# Stepwise replacements in a nanobody against HPr

The starting design was a 115-residue nanobody (VHH) modelled against HPr, a bacterial phosphocarrier protein. It sat across a helical face of the target and reached the glycine-rich tail at the C-terminus.

Target sequence: MRQVRLTLTNAVGLHARPAAVFVQTAARFRSNITVRNLTRGTPPVNAKAILAVLTLGAEHGHEIEIVAEGPDEEEAIATLQALVESRFGEDGG

Starting design: QLQLVESGGGLVQAGGSMRLSCAASRNIPILSAGWHRQAPGKQRELVAKILVFVILYADSVKGRFTISRDNTKNTVYLQMNSLKVEDTAVYYCAARPFSGSTRYWGQGTQVTVSS

A model of the two together, with the target as the first chain:
């Protein structure tokens, strides 16, 4: 099991295009992946399900927790962390 | 240390097509790779990028340009169709690896679209 806690620094948080990119990326991994909004105190949801991710209400400045469990858990966490830290490809990446 | 080398630029008539290539010096995992352009007197702007598995385009090029990647050749391509005079710019390749976190830039290749 691998996990990471990240602060959303992109303008729309985990909504719209960023949410779609996050979910599409998570879906490419074989591990079970969950995400929750630590700021709002939500339960974890399936990171591969766009509608579930949108229920998190994860906004700019919110802290999220991503958990991956499976054969590619390390790559999944590293990839999703890098995606969030690049602000989902906003301007710099 | 990642070096990016663009090729394929040059002069083309409006309405024509051109394909740019960007070869990376090393075979390392890439978080994002894409193309930016800078016209004289303008700021460098994103044209197209592959971010992990997702492809993004600037609105001004949607439907005309196609980005693709060949991981076996460490190369990213930009197919540019239906070129317009306003597409005239220096085109830069950019890539960000997963490790080391710096975004690397090529030296640029001139694309000139004549009417």
């Amino acid at each position: 099991m691998r996990q990471v806690r990240l602060t959303l620094t992109n303008a729309v948080g985990l909504h719209a295009r960023p949410a779609a990119v996050f979910v599409q990326t998570a879906a490419r991994f074989r591990s079970n992946i969950t995400v929750r909004n630590l700021t709002r105190g939500t339960p974890p949801v399936n990171a591969k399900a766009i509608l579930a991710v949108l229920t998190l209400g994860a906004e700019h400045g919110h802290e999220i927790e991503i958990v991956a469990e499976g054969p590619d858990e390390e790559e999944a966490i590293a990839t999703l962390q890098a995606l969030v830290e690049s602000r989902f490809g906003e301007d710099g990446g | 240390q990642l070096q990016l080398v663009e090729s394929g630029g040059g002069l083309v008539q409006a309405g024509g097509s051109m394909r740019l290539s960007c070869a990376a010096s090393r075979n390392i995992p890439i978080l994002s790779a894409g193309w930016h352009r800078q016209a004289p007197g303008k700021q460098r702007e994103l044209v197209a990028k592959i971010l992990v598995f997702v492809i993004l385009y600037a609105d001004s090029v949607k439907g005309r340009f196609t980005i693709s990647r060949d991981n076996t050749k460490n190369t990213v391509y930009l197919q540019m169709n239906s070129l317009k005079v306003e597409d005239t710019a220096v085109y830069y390749c950019a890539a960000r690896p997963f490790s080391g976190s710096t975004r690397y830039w090529g030296q640029g290749t001139q694309v000139t679209v004549s009417s």

All structures and changes in binding described here were predicted by computation, and none was checked by measurement. Residues are numbered sequentially along each chain, not by an antibody scheme.

The binder's CDR2 supplied much of the contact. Its L51 lay among target V21, L83, F88 and G89, while binder V52, F53 and V54 lined the helix carrying target T25, and binder K49 hydrogen-bonded to the tail. Binder L31 in CDR1 and F98 in CDR3 met target A82, and binder R103 rested on target G92.

Each design was built from, and compared with, the best one so far, called the current lead.

## I55E

Binder I55, in CDR2, had no lasting contact with the target. Its replacement by glutamate was a predicted improvement and became the current lead. E55 made no lasting contact either, so the contacts did not explain the gain.

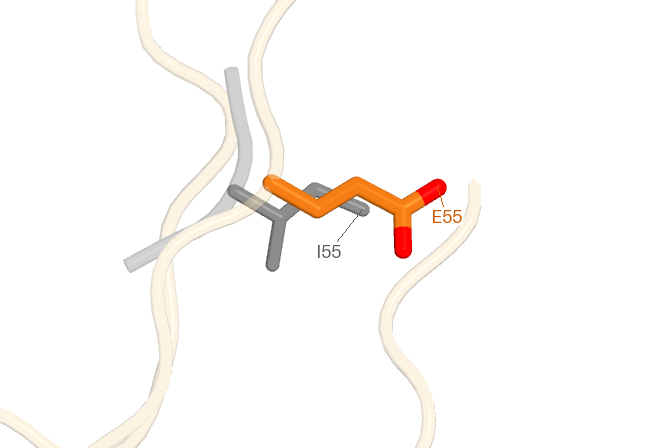
I55E, with the old side chain gray and the new one orange; target residues, blue in close-ups, are too distant to be drawn here. Each close-up shows one of several predicted models, with close polar atoms joined by dashes; the text follows the consensus of the predictions, so the two can differ.

## R96Y+F98N

In CDR3, R96 grazed target S86 and D91, and F98 lay against target T79 and A82. Once both replacements were introduced, the nanobody was predicted to bind far more weakly, and the pair was dropped. The variant could not be placed reliably on the target. Losing nonpolar cover at 98 was a plausible cause, though the two effects could not be separated.

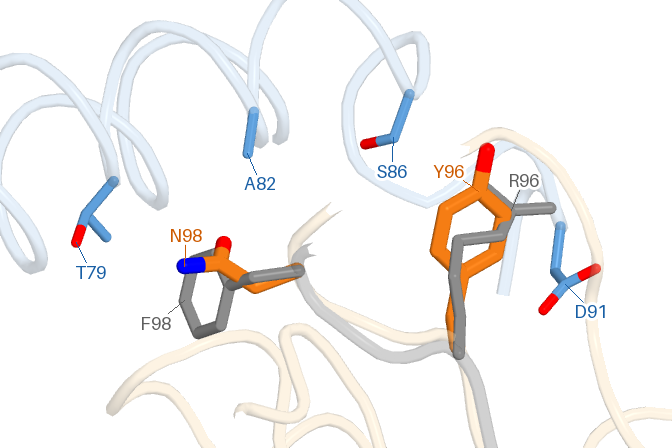
R96Y+F98N with target T79, A82, S86 and D91.

## R96L

Next, R96 alone, with its light touch on target S86 and D91, was changed to leucine. The computed outcome was essentially no change, and the current lead stayed. L96 brushed target S86, while binder R103 gained a salt bridge to target D91. In this setting R96 apparently contributed little, or R103 made up for it.

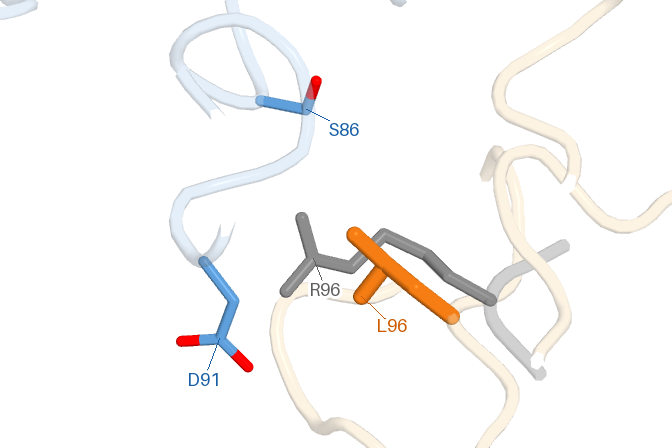
R96L with target S86 and D91.

## F98I+R103H

Binder F98 covered target T79 and A82, while binder R103 leaned on target G92 and hydrogen-bonded to its backbone. The F98I+R103H variant was predicted to engage the target more strongly, and both replacements were carried forward.

I98 reached target A78 as well as T79 and A82, and H103 settled against target D91 and G93. Elsewhere, binder R96 gained a salt bridge to target D91 and binder L31 reached target L83, while binder F53 lost target F29. A better fit on the helix, the new charge pair or both may have helped.

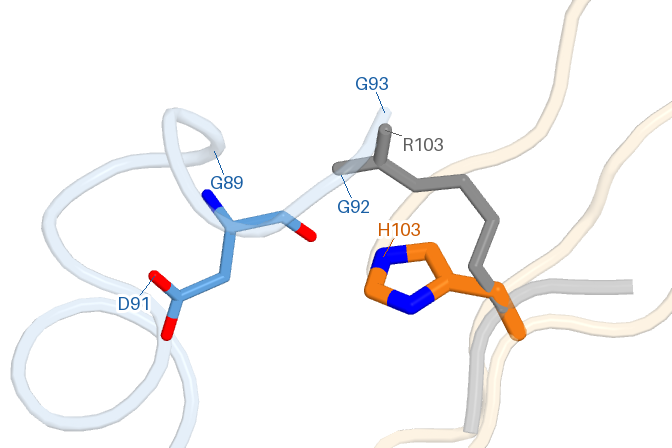
R103H with target G89, D91, G92 and G93.

## R96T

Binder R96 now rested on target S86 and paired with D91. With threonine there, the nanobody was expected to associate less readily than the current lead, so arginine stayed. T96 held no steady contact, probably because a short, neutral side chain could neither reach the aspartate nor complement its charge. A position that once tolerated replacement can matter after its neighbours change.

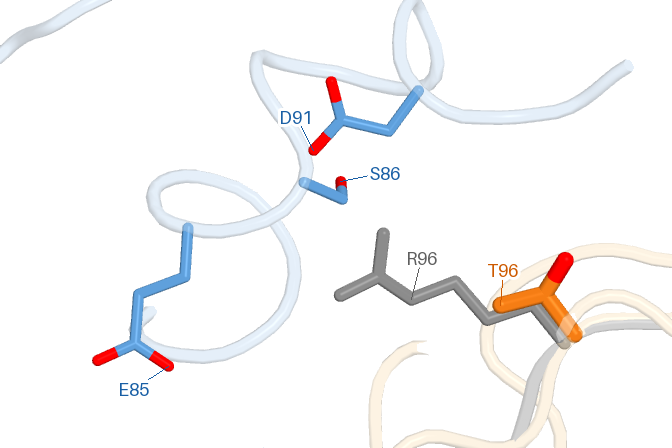
R96T with target E85, S86 and D91.

## I98N

Binder I98 spanned target A78, T79 and A82. Asparagine in its place amounted to a large predicted setback and was not kept. N98 only skimmed target T79 and A82, and binder L56 lost a contact with target R17. Since the two side chains are similar in size, the likely problem was a short polar amide facing a patch rich in methyl groups.

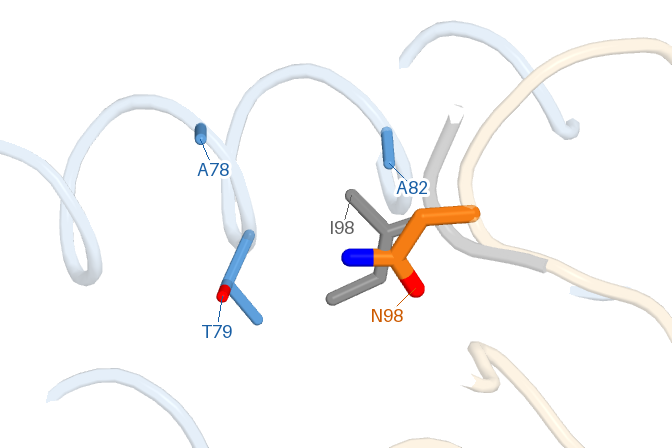
I98N with target A78, T79 and A82.

## K49T+R96N

Binder K49 hydrogen-bonded to the backbone of target G89 and G93, and R96 held target S86 and D91. With threonine and asparagine introduced, modelled binding became far weaker, and the current lead stood. Each new residue merely brushed target G93. Removing two long, positive side chains probably loosened the hold on the acidic tail, although the share of each was unclear.

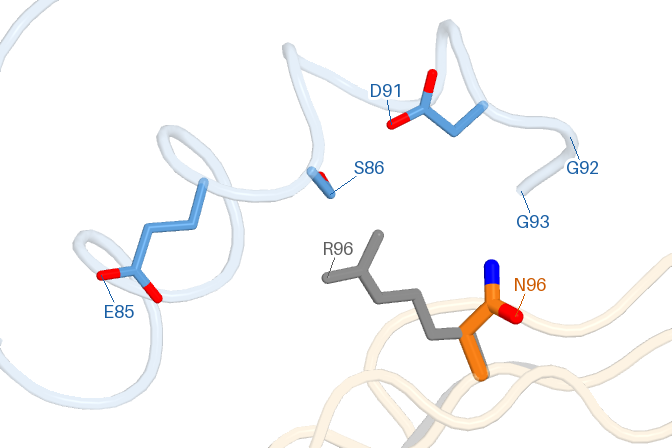
R96N with target E85, S86, D91, G92 and G93.

## F53W

Binder F53, which lay against target R28 in the current lead, was enlarged to tryptophan. The predicted result was about the same binding, and phenylalanine was retained. W53 touched target T25 as well as R28, but binder H103 lost its packing against target D91. The gain and loss may have cancelled.

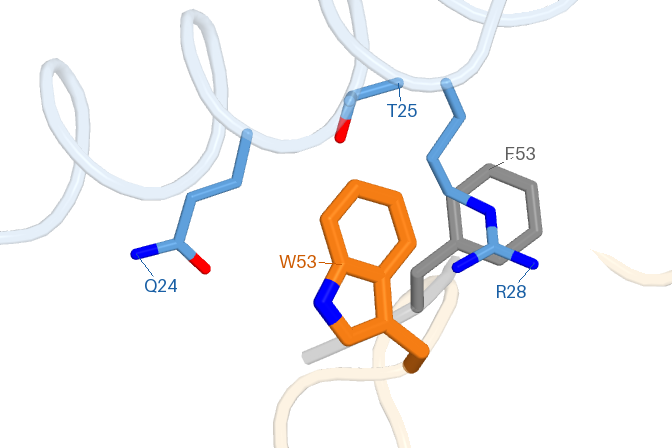
F53W with target Q24, T25 and R28.

## I28V

Binder I28, in CDR1, had no persistent partner on the target. The I28V variant's predicted engagement remained steady, and it was not adopted. Valine also stayed clear of the target, so trimming one carbon presumably left the interface alone.

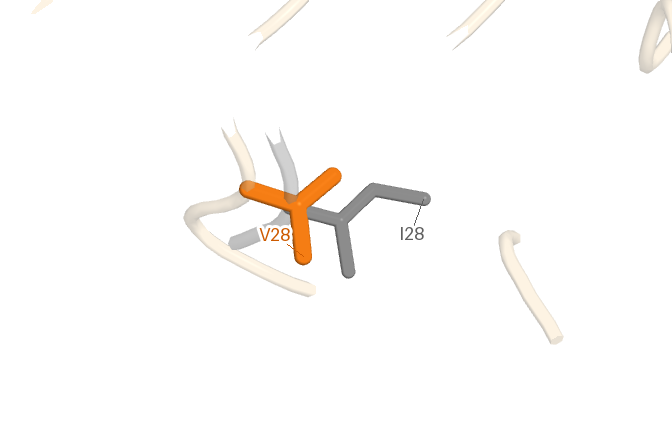
I28V, with no target residue near enough to be drawn.

## L51N+R96Y

Binder L51 nestled among target V21, L83, F88 and G89, while R96 engaged target S86 and D91. The double variant was computed to associate far less readily than the current lead and was set aside. No dependable binding arrangement emerged. Putting an amide into a hydrophobic cluster and removing a salt bridge could each have been costly.

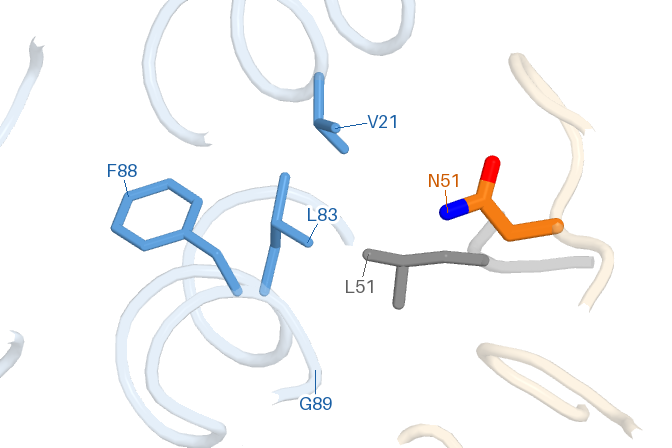
L51N, with the variant laid onto the earlier design's pose beside target V21, L83, F88 and G89.

## V52H

Binder V52 sat between target T25 and T79. Histidine there was a large setback for predicted binding and was rejected. The modelled complex was too uncertain to assign contacts. A bulky, polar ring probably fitted poorly in the space between the two helices.

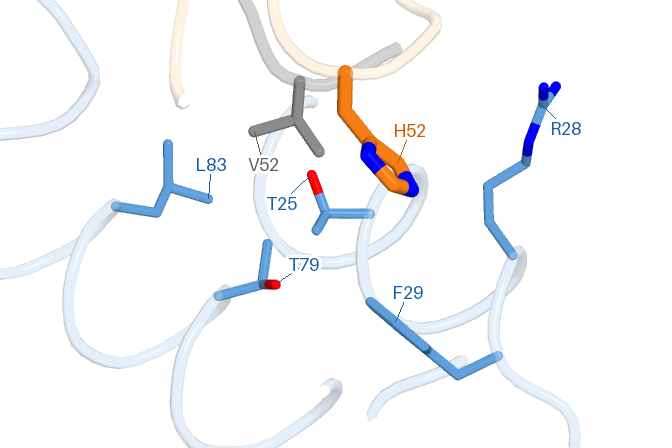
V52H laid onto the earlier design's pose, with target T25, R28, F29, T79 and L83.

## K49V

This design replaced only K49, the hydrogen-bond donor to target G89 and G93. Once valine was introduced, the nanobody became a weaker predicted binder, so lysine remained. V49 made no lasting contact, and binder H103 no longer rested on target D91. Glycines leave their backbone carbonyls accessible, which likely suited lysine's long reach and amino group; valine offers neither.

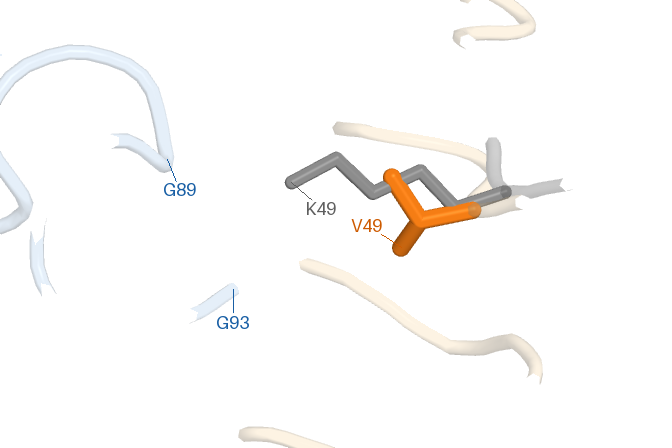
K49V with target G89 and G93.

## L31W

Binder L31, lying against target A82 and L83, was changed to tryptophan. The outcome was a steep decline in predicted binding, and leucine was kept. The variant found no convincing placement. Tryptophan is also hydrophobic, so its bulk was the more likely obstacle.

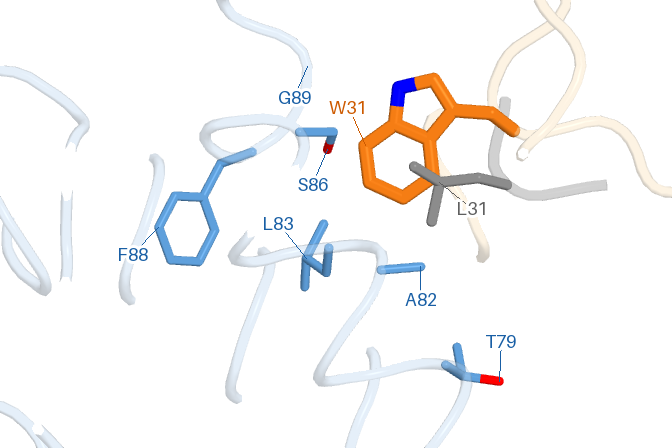
L31W with target T79, A82, L83, S86, F88 and G89.

## V52A

Binder V52, between target T25 and T79, was this time replaced by alanine. Predicted engagement intensified greatly, and this design became the current lead. A52 touched only target T25, while neighbouring binder F53 regained target F29. The smaller side chain may have relieved crowding and let the loop settle, a benefit that would outweigh its own lost contact.

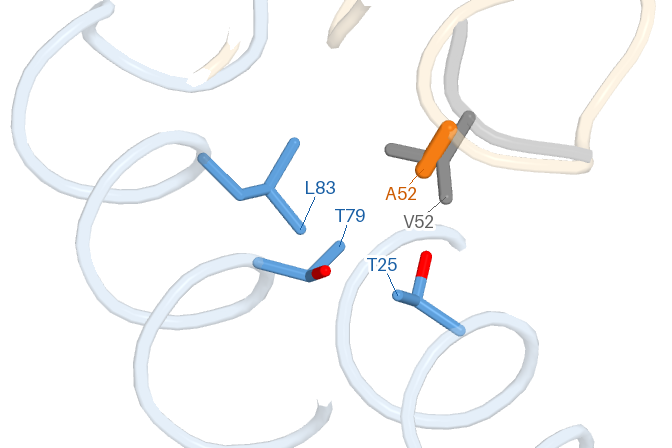
V52A with target T25, T79 and L83.

## A52Q

Binder A52, touching target T25, was then lengthened to glutamine. This variant was expected to associate far less readily than the current lead, and alanine stayed. Q52 reached target T25 and T79, but binder F53 again lost target F29. Together with valine and histidine, this suggested that extra bulk at 52 disturbed the seating of the loop.

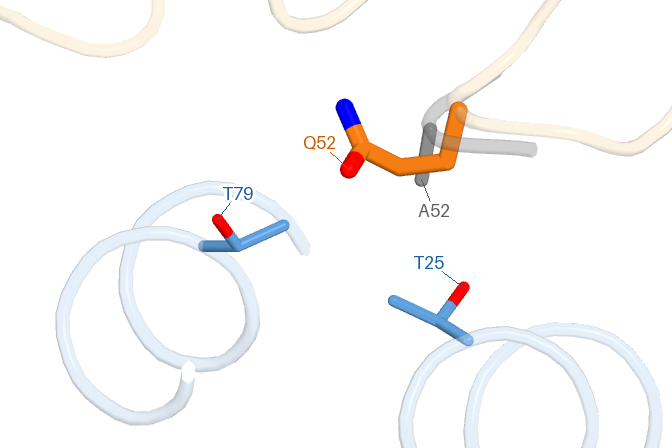
A52Q with target T25 and T79.

## L31G

Glycine replaced binder L31, which had covered target A82 and L83. The prediction was a major setback, and the design was discarded. Its position on the target could not be established. Glycine removes nonpolar surface and adds flexibility, so this result and the tryptophan one pointed to a need for a medium-sized hydrophobic residue.

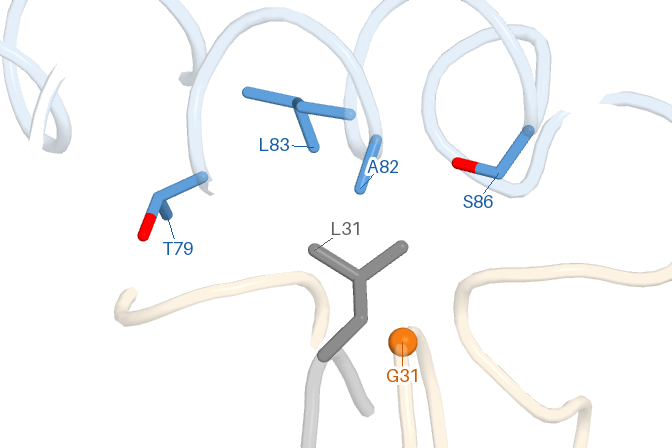
L31G with target T79, A82, L83 and S86.

## R96F+I98K

Binder R96 held target S86 and D91, and I98 now lay on target A78 and T79. With phenylalanine and lysine in place, predicted binding became weaker, and the current lead was unchanged.

F96 rested on target G93. K98 formed a salt bridge with target E75, hydrogen-bonded to T79 and lay along T79 and A82. Binder S32 and H103 gained hydrogen bonds to the tail's backbone, but H103 lost its hold on target D91. The new contacts apparently failed to offset the release of D91, though neither replacement was tested alone.

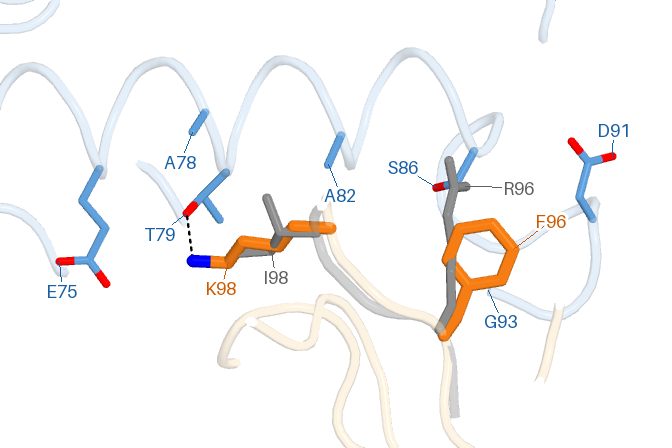
R96F+I98K with target E75, A78, T79, A82, S86, D91 and G93.

## V54Y

Binder V54, in contact with target V21 and Q24, was changed to tyrosine. The computed outcome was a decline in binding, and valine was retained. Y54 kept both contacts and added target R17. At the tail, however, binder K49 lost its packing against target G93, and binder H103 lost hydrogen bonds to target D91 and G93. The larger ring may have shifted the whole nanobody.

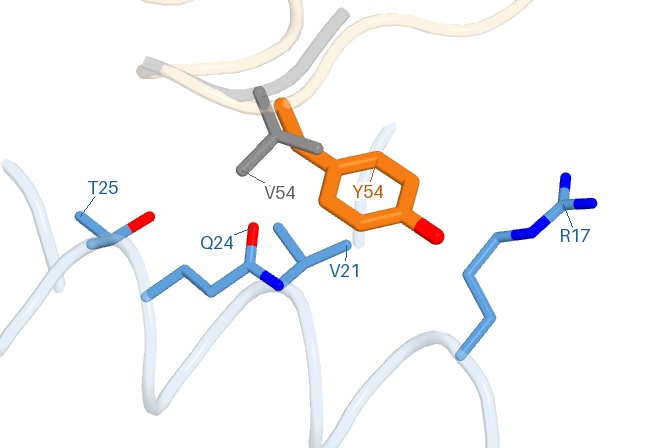
V54Y with target R17, V21, Q24 and T25.

## I55E+F98I+R103H+V52A

The best design overall carried these four replacements. Its predicted binding was far better than that of the start, and its interface was modelled with confidence.

Final design: QLQLVESGGGLVQAGGSMRLSCAASRNIPILSAGWHRQAPGKQRELVAKILAFVELYADSVKGRFTISRDNTKNTVYLQMNSLKVEDTAVYYCAARPISGSTHYWGQGTQVTVSS

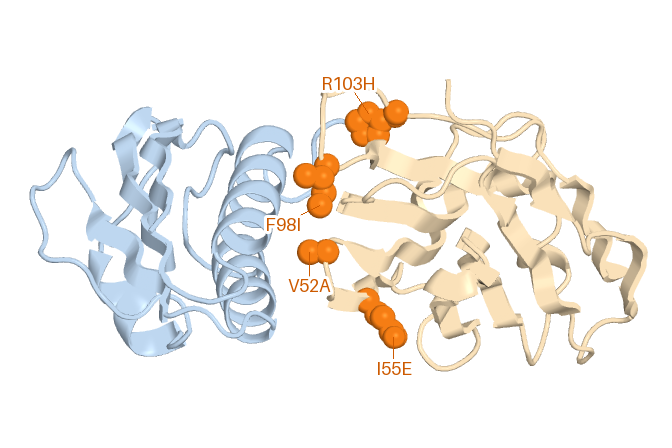
The final complex, with the target pale blue, the binder pale orange and the side chains changed by V52A, I55E, F98I and R103H as orange spheres.

## What this target wants from a binder

On the target's helices, the predictions favored nonpolar side chains of the right size: leucine at binder position 31, alanine at 52, valine at 54 and either phenylalanine or tryptophan at 53. Isoleucine suited 98, where asparagine fared badly. Leucine at 51 occupied the hydrophobic cluster around target L83 and F88, although it was never replaced on its own.

At the target's tail, they favored long, positive side chains: binder K49 for the exposed backbone, and binder R96 once it paired with target D91. Binder H103 joined this network, but its benefit was not separated from that of I98. Glutamate at 55 was preferred without any steady contact.

The changes to avoid were added bulk at binder positions 31, 52 and 54, glycine at 31, a short polar residue at 98, and replacements that gave up the hold on the tail. Extra contacts at one position did not improve predicted binding when they came with a larger side chain and losses elsewhere.